Substitutions in a minibinder against a MoaD/ThiS family protein

The target was a MoaD/ThiS family protein from a Chloroflexota bacterium.

Target sequence: MEAQTMMVNVRLSADMANILGKPRLTVPLEQDATVADLITILREQHPALQQNLNHVVPIISGHHASPTQQLSAGQEVALLRPIAGG

Starting binder sequence: DEELERIAREFLEEYRGELSEEELEEMLRNFMNIVRYYMEEYGGGKPPSEKELEEWLEEFYDIYKDYLKRQQ

The predicted pose of the binder on its target:
């Protein structure tokens, strides 16, 4: 029995890209993973981004993506940084 | 808010040469949907400052242009 994973691409906002030293990540996810699952995985894999990942606005195909939206292999999720709240 | 839309449109006028008018209008619509969503969910209904809006729009502009390039 093999685990099924898909690779999803993440475009980091400038603040997160500076912290990690790279503009993009590739994240392995389970089939049927959602945007919310992606954010959770990112927090786990990159604790330095924890504050930056609060309130990010995920964008797929030029539109806001809801947390429950399922992801597809090879899809790119852009993370727009939070506006307010410090 | 109509004030935020005016500011965003004014910003996009500075970059008009890279996108068609149709693309700018679509981008503005998508951006304003995002701003409205964020204000309702996280901002307590409070609009962002002009500086915050411009920084967000600049970032979104880059994201949207990358998306449009893939449409070809």
């Amino acid at each position: 029995m093999e685990a099924q994973t898909m690779m999803v691409n993440v475009r980091l906002s400038a603040d997160m890209a500076n912290i990690l030293g790279k503009p993009r990540l590739t994240v392995p996810l389970e089939q049927d993973a959602t945007v919310a699952d992606l954010i959770t995985i990112l927090r786990e894999q990159h604790p330095a981004l924890q504050q930056n990942l609060n309130h990010v606005v995920p964008i797929i195909s030029g539109h806001h993506a809801s947390p429950t939206q399922q992801l597809s292999a090879g899809q790119e999720v852009a993370l727009l940084r939070p506006i307010a709240g410090g | 808010d109509e004030e935020l839309e005016r500011i965003a449109r004014e910003f996009l006028e500075e970059y008009r040469g890279e996108l068609s008018e149709e693309e700018l209008e679509e981008m503005l619509r998508n951006f304003m949907n995002i701003v409205r969503y964020y204000m309702e969910e996280y901002g307590g209904g409070k609009p962002p400052s002009e500086k915050e809006l411009e920084e967000w729009l600049e970032e979104f502009y880059d994201i949207y242009k990358d998306y449009l390039k893939r449409q070809q």

All structures were generated by a model, and all effects on binding were predicted from them rather than measured.

1. The first trial changed binder tyrosine 38 to phenylalanine and tyrosine 64 to proline. Tyr38 had rested on target Pro82 and Ile83 and hydrogen-bonded to the Ala84 backbone, while Tyr64 lay against target Gly62. The variant was far less likely to bind, by the model, and the starting design remained the current lead. No reliable complex emerged, perhaps because proline disrupted helix 3 or because phenylalanine lacked the hydrogen-bonding hydroxyl.

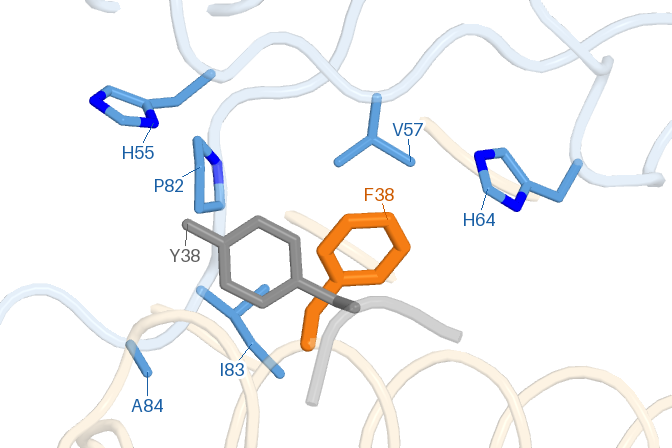
Tyrosine 38 to phenylalanine near target Pro82, Ile83 and Ala84, with the old side chain gray, the new one orange and the target residues blue. Dashes in these pictures mark polar contacts in a single prediction; a bond that most other predictions lack is treated as absent in the text.

2. Binder tryptophan 56 to methionine was paired with glutamate 59 to glutamine. On the target, the tryptophan had contacted Val57, Leu80, Arg81 and Ile83 and bonded to the Arg81 backbone; the glutamate had touched Ser13 and Leu80 and formed a salt bridge with Arg81. The result was a predicted gain and became the current lead. Met56 settled against target Leu80 and Pro82, Gln59 took over the Arg81 backbone bond, and binder Tyr42 gained a hydrogen bond to the target's Val56 backbone. A slimmer, flexible side chain at 56 may have let the helices seat better.

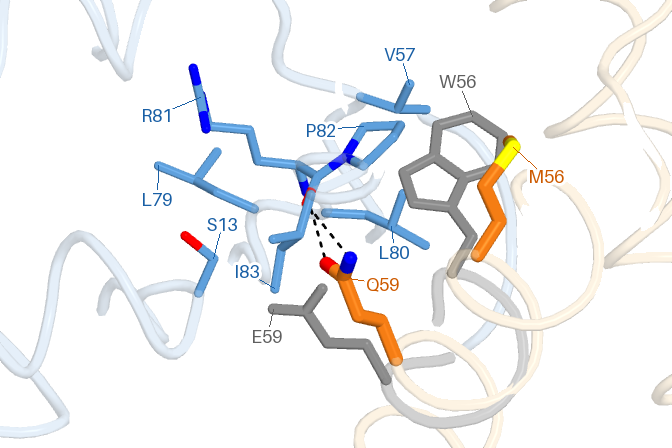
Tryptophan 56 to methionine and glutamate 59 to glutamine, with target Leu80, Arg81 and Pro82.

3. This trial changed binder aspartate 66 to leucine and tyrosine 67 to lysine. Asp66 had formed salt bridges with target Arg11 and Arg24, and Tyr67 had touched target Ser61. The pair proved far inferior by the score and was dropped. Lys67 kept its contact, but Leu66 only grazed Arg11, and binder Phe60 left target Ile59. Depriving the arginines of their opposite charge was a likely cause.

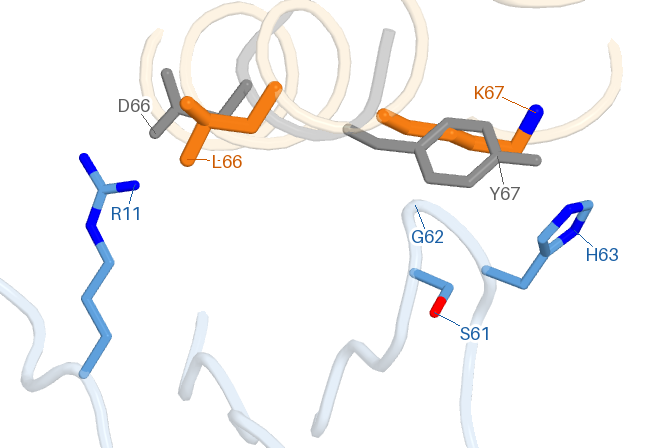
Aspartate 66 to leucine and tyrosine 67 to lysine near target Arg11 and Ser61, with the old binder superimposed on the new pose.

4. Binder glutamate 52 to aspartate came with arginine 70 to methionine. Glu52 had touched target Ala84; Arg70 had paired with target Glu76 while lying near the positive Arg24. Predicted binding was essentially unchanged, and the current lead stood. Asp52 still met Ala84, whereas Met70 found no lasting partner. Losing an attraction and a repulsion together may have balanced out.

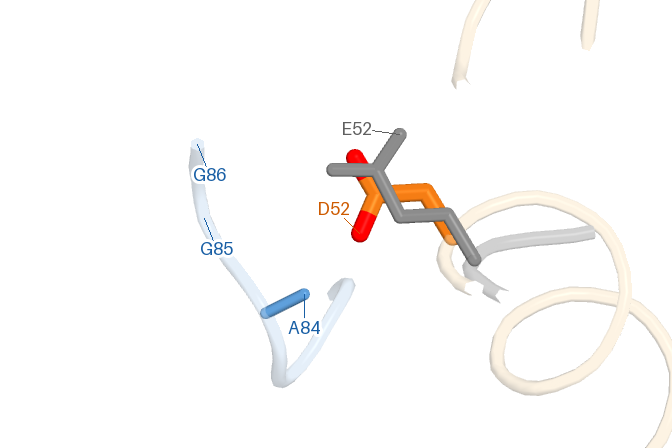
Glutamate 52 to aspartate, with target Ala84, Gly85 and Gly86.

5. Binder methionine 56 to tyrosine altered the side chain lying on target Leu80 and Pro82. It was predicted to be harmful and was not kept. Tyr56 contacted target Leu80 and Ile83, and binder Tyr42 lost its backbone bond to target Val56. That bond had also been absent with tryptophan, suggesting that bulky rings fitted less well here.

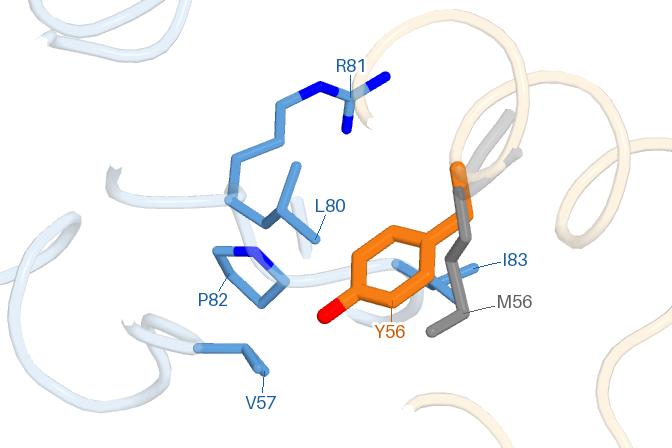
Methionine 56 to tyrosine, with target Leu80, Pro82 and Ile83.

6. In binder helix 2, asparagine 30 to aspartate accompanied isoleucine 34 to leucine. Asn30 had hydrogen-bonded to target His63 and the Gly62 backbone, and Ile34 had covered target Val57, Ile59 and His64. A predicted loss left the current lead in place. Asp30 held only His63, and Leu34 no longer reached His64. Aspartate's lack of an amide hydrogen to donate, or leucine's different branching, could have been responsible.

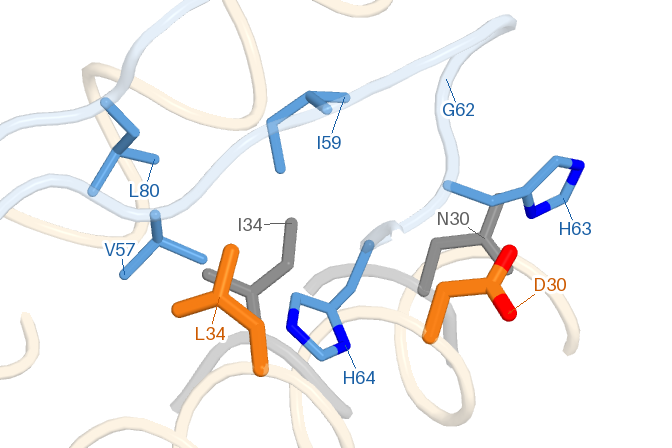
Asparagine 30 to aspartate and isoleucine 34 to leucine, with target Val57, Ile59, Gly62, His63 and His64.

7. Next came binder asparagine 30 to leucine and methionine 56 to valine. The asparagine had engaged target Gly62 and His63, and the methionine Leu80 and Pro82. The model judged this variant less likely to bind, and it was discarded. Leu30 touched His63 without hydrogen bonds, binder Val56 met only target Ile83, and binder Tyr42 again lost its backbone bond. The missing polar contacts and valine's short reach were both plausible costs.

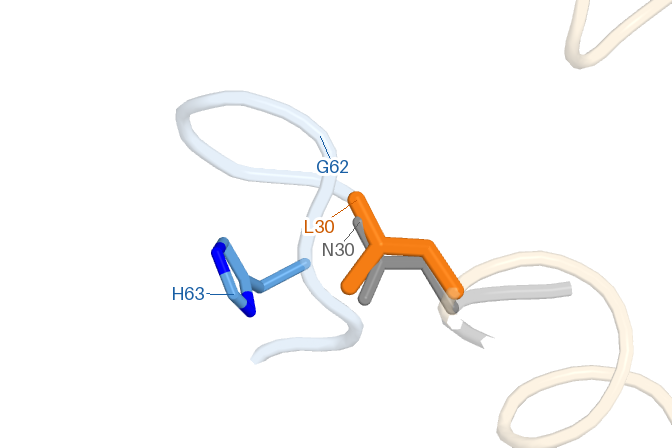
Asparagine 30 to leucine, with target Gly62 and His63.

8. Binder asparagine 33 to proline was combined with glutamate 52 to valine. Asn33 had lacked a consistent partner, and Glu52 had touched target Ala84. Superior by the score, this design became the current lead. Val52 lay against target Pro82, Pro33 brushed target His64, and binder Glu55 gained contact with Pro82 and a bond to the target's Ile83 backbone. A nonpolar neighbour probably suited the Pro82 ring, although the new proline may also have helped by reshaping helix 2.

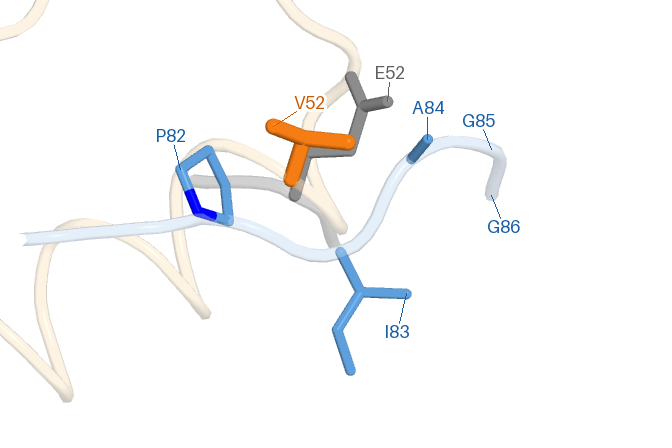
Glutamate 52 to valine, with target Pro82, Ile83 and Ala84.

9. This trial changed binder tyrosine 37 to leucine and phenylalanine 60 to methionine. Tyr37 had spanned target Val57, His64 and Pro67, and Phe60 had covered target Ile59 and Gly62. The predicted loss was large, and neither substitution was retained. The binder could not be placed with confidence, possibly because this surface needed one or both broad aromatic rings.

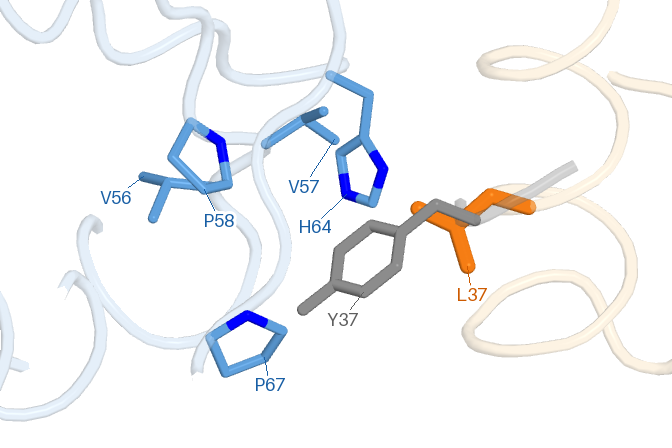
Tyrosine 37 to leucine, with target Val57, His64 and Pro67.

10. Binder glutamine 59 to methionine was tried with phenylalanine 60 to methionine. Gln59 had touched target Leu80 and bonded to the Arg81 backbone, while Phe60 sat on target Ile59 and Gly62. The variant was far inferior by the score and was set aside. Again no dependable complex resulted. The shared substitution cast suspicion on the removal of Phe60, though it was never tested alone.

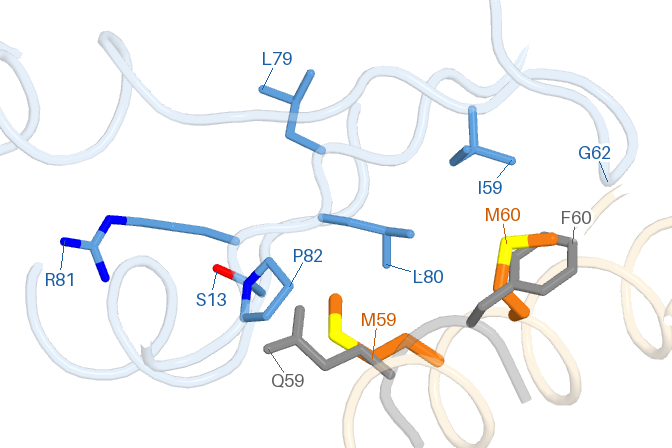
Glutamine 59 to methionine and phenylalanine 60 to methionine, with target Ile59, Gly62, Leu80 and Arg81.

11. Binder glutamate 55 to asparagine shortened a residue that had contacted target Pro82 and Ile83 and bonded to the latter's backbone. It was predicted to be harmless but was not adopted. Asn55 preserved the Ile83 contact and bond, so the negative charge appeared dispensable.

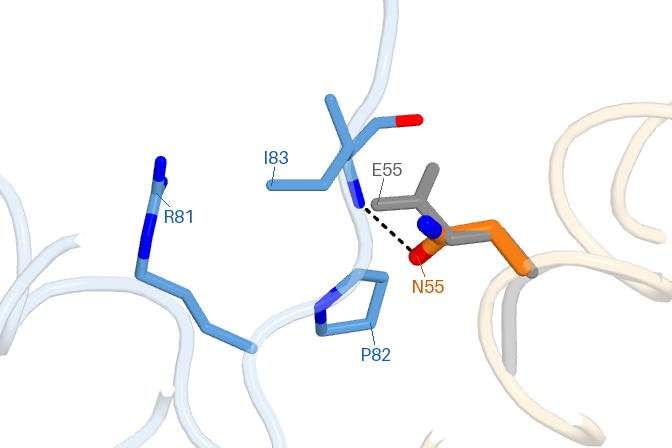
Glutamate 55 to asparagine, with target Arg81, Pro82 and Ile83.

12. Binder aspartate 62 to glutamate lengthened a side chain that had only skimmed target Arg11. The model found little difference, and the current lead stayed. Glu62 made equally marginal contact, consistent with a peripheral position.

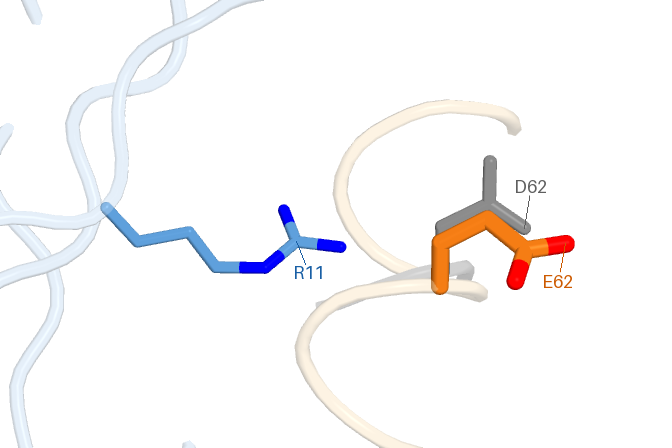
Aspartate 62 to glutamate, with target Arg11.

13. Binder glutamate 55 to serine and glutamine 59 to glutamate replaced the residues bonded to the target backbone at Ile83 and Arg81, respectively. The pair was about neutral by the score and was not carried forward. Both bonds persisted, and Glu59 lay along target Leu80 and Arg81. This tolerance of glutamate hinted that Met56 had mattered more in trial 2, without proving it.

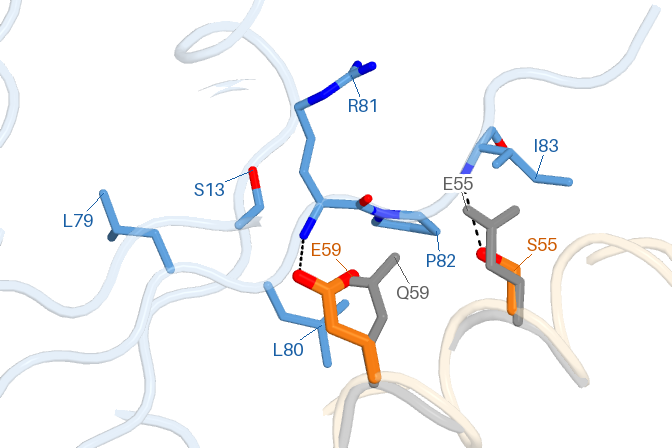
Glutamate 55 to serine and glutamine 59 to glutamate, with target Leu80, Arg81 and Ile83.

14. Binder valine 52 to isoleucine enlarged the residue on target Pro82. Binding was about as likely, by the model, and valine was retained. Ile52 kept Pro82 and also reached target Gly86, but that terminal glycine apparently offered little.

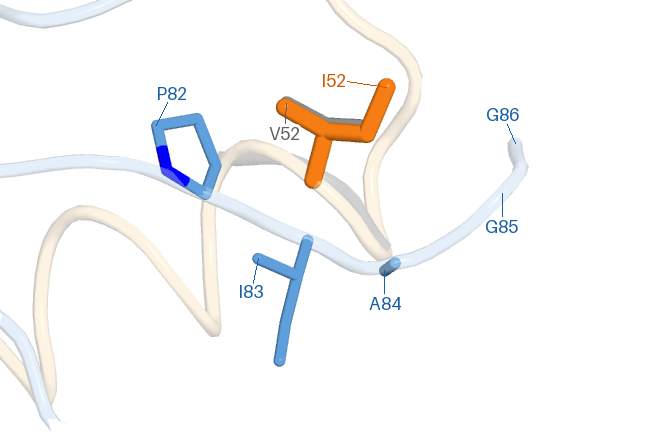
Valine 52 to isoleucine, with target Pro82 and Gly86.

15. Binder valine 52 to glutamate was joined by glutamine 59 to valine. Val52 had rested on target Pro82, and Gln59 had engaged target Leu80 and the Arg81 backbone. The combination was predicted to be harmful and was rejected. Glu52 made no stable contact, Val59 kept only Leu80, and binder Glu55 lost its bond to target Ile83. Either the charge beside Pro82 or the loss of a polar side chain at 59 could have loosened this region.

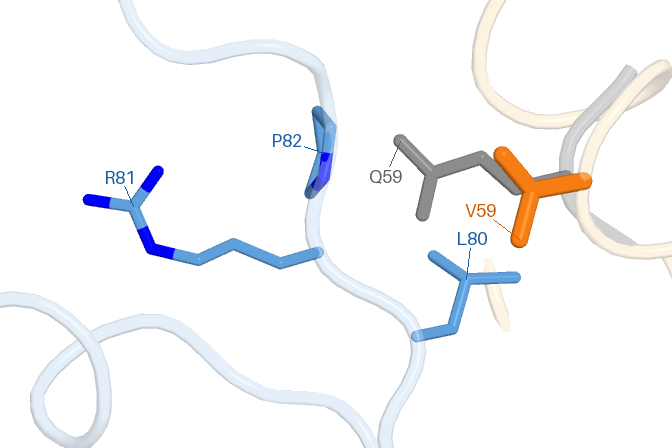
Glutamine 59 to valine, with target Leu80, Arg81 and Pro82.

16. This trial changed binder tyrosine 37 to histidine and aspartate 62 to isoleucine. The tyrosine had covered target Val57, His64 and Pro67, and the aspartate had grazed Arg11. Inferior by the score, the variant did not replace the current lead. His37 gained a hydrogen bond to His64 but lost Pro67, Ile62 stayed marginal, and binder Asp66 approached the like-charged target Glu76. The new bond may not have offset the reduced packing and added repulsion.

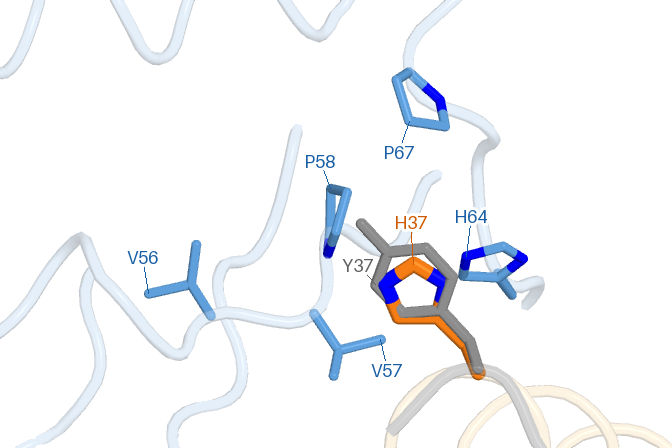
Tyrosine 37 to histidine, with target Val57, His64 and Pro67.

17. Binder glutamate 2 to proline affected a residue at the start of helix 1 with no persistent target contact. It was predicted to be helpful and gave the new current lead. Pro2 also stayed clear of the target, so the contacts did not explain the gain.

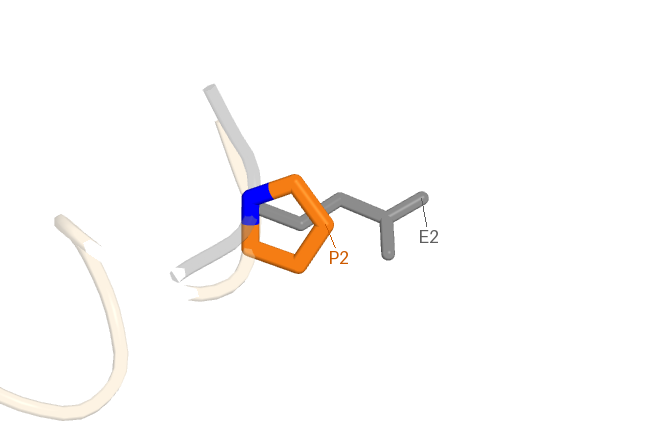
Glutamate 2 to proline, with no target residue near enough to draw.

The best design came from trial 17 and carried Pro2, Pro33, Val52, Met56 and Gln59. It had a confidently modelled interface and was far more likely to bind, by the model, than the starting design.

Final binder sequence: DPELERIAREFLEEYRGELSEEELEEMLRNFMPIVRYYMEEYGGGKPPSEKVLEEMLEQFYDIYKDYLKRQQ

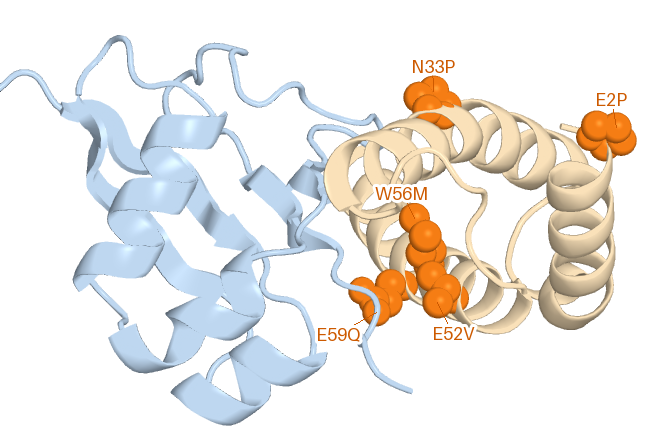
The final complex, with the target pale blue, the binder pale orange and the substituted side chains as orange spheres.

Overall, the predictions favored nonpolar packing from binder helices 2 and 3. Branched Ile34 and aromatic Tyr37 and Phe60 covered the surface around target Val57, Ile59 and His64. Flexible methionine at binder position 56 suited target Leu80 and Pro82, with valine or isoleucine at 52 alongside. Around this core they favored hydrogen-bonding side chains at binder positions 30, 42, 55 and 59, with some latitude at the last two, and an acid at 66 facing target Arg11 and Arg24.

The predictions disfavored tyrosine at binder position 56. On the weaker evidence of paired substitutions, they also argued against shrinking the aromatics at 37 and 60, placing nonpolar residues at 30, 59 or 66, and combining proline at 64 with loss of the Tyr38 hydroxyl.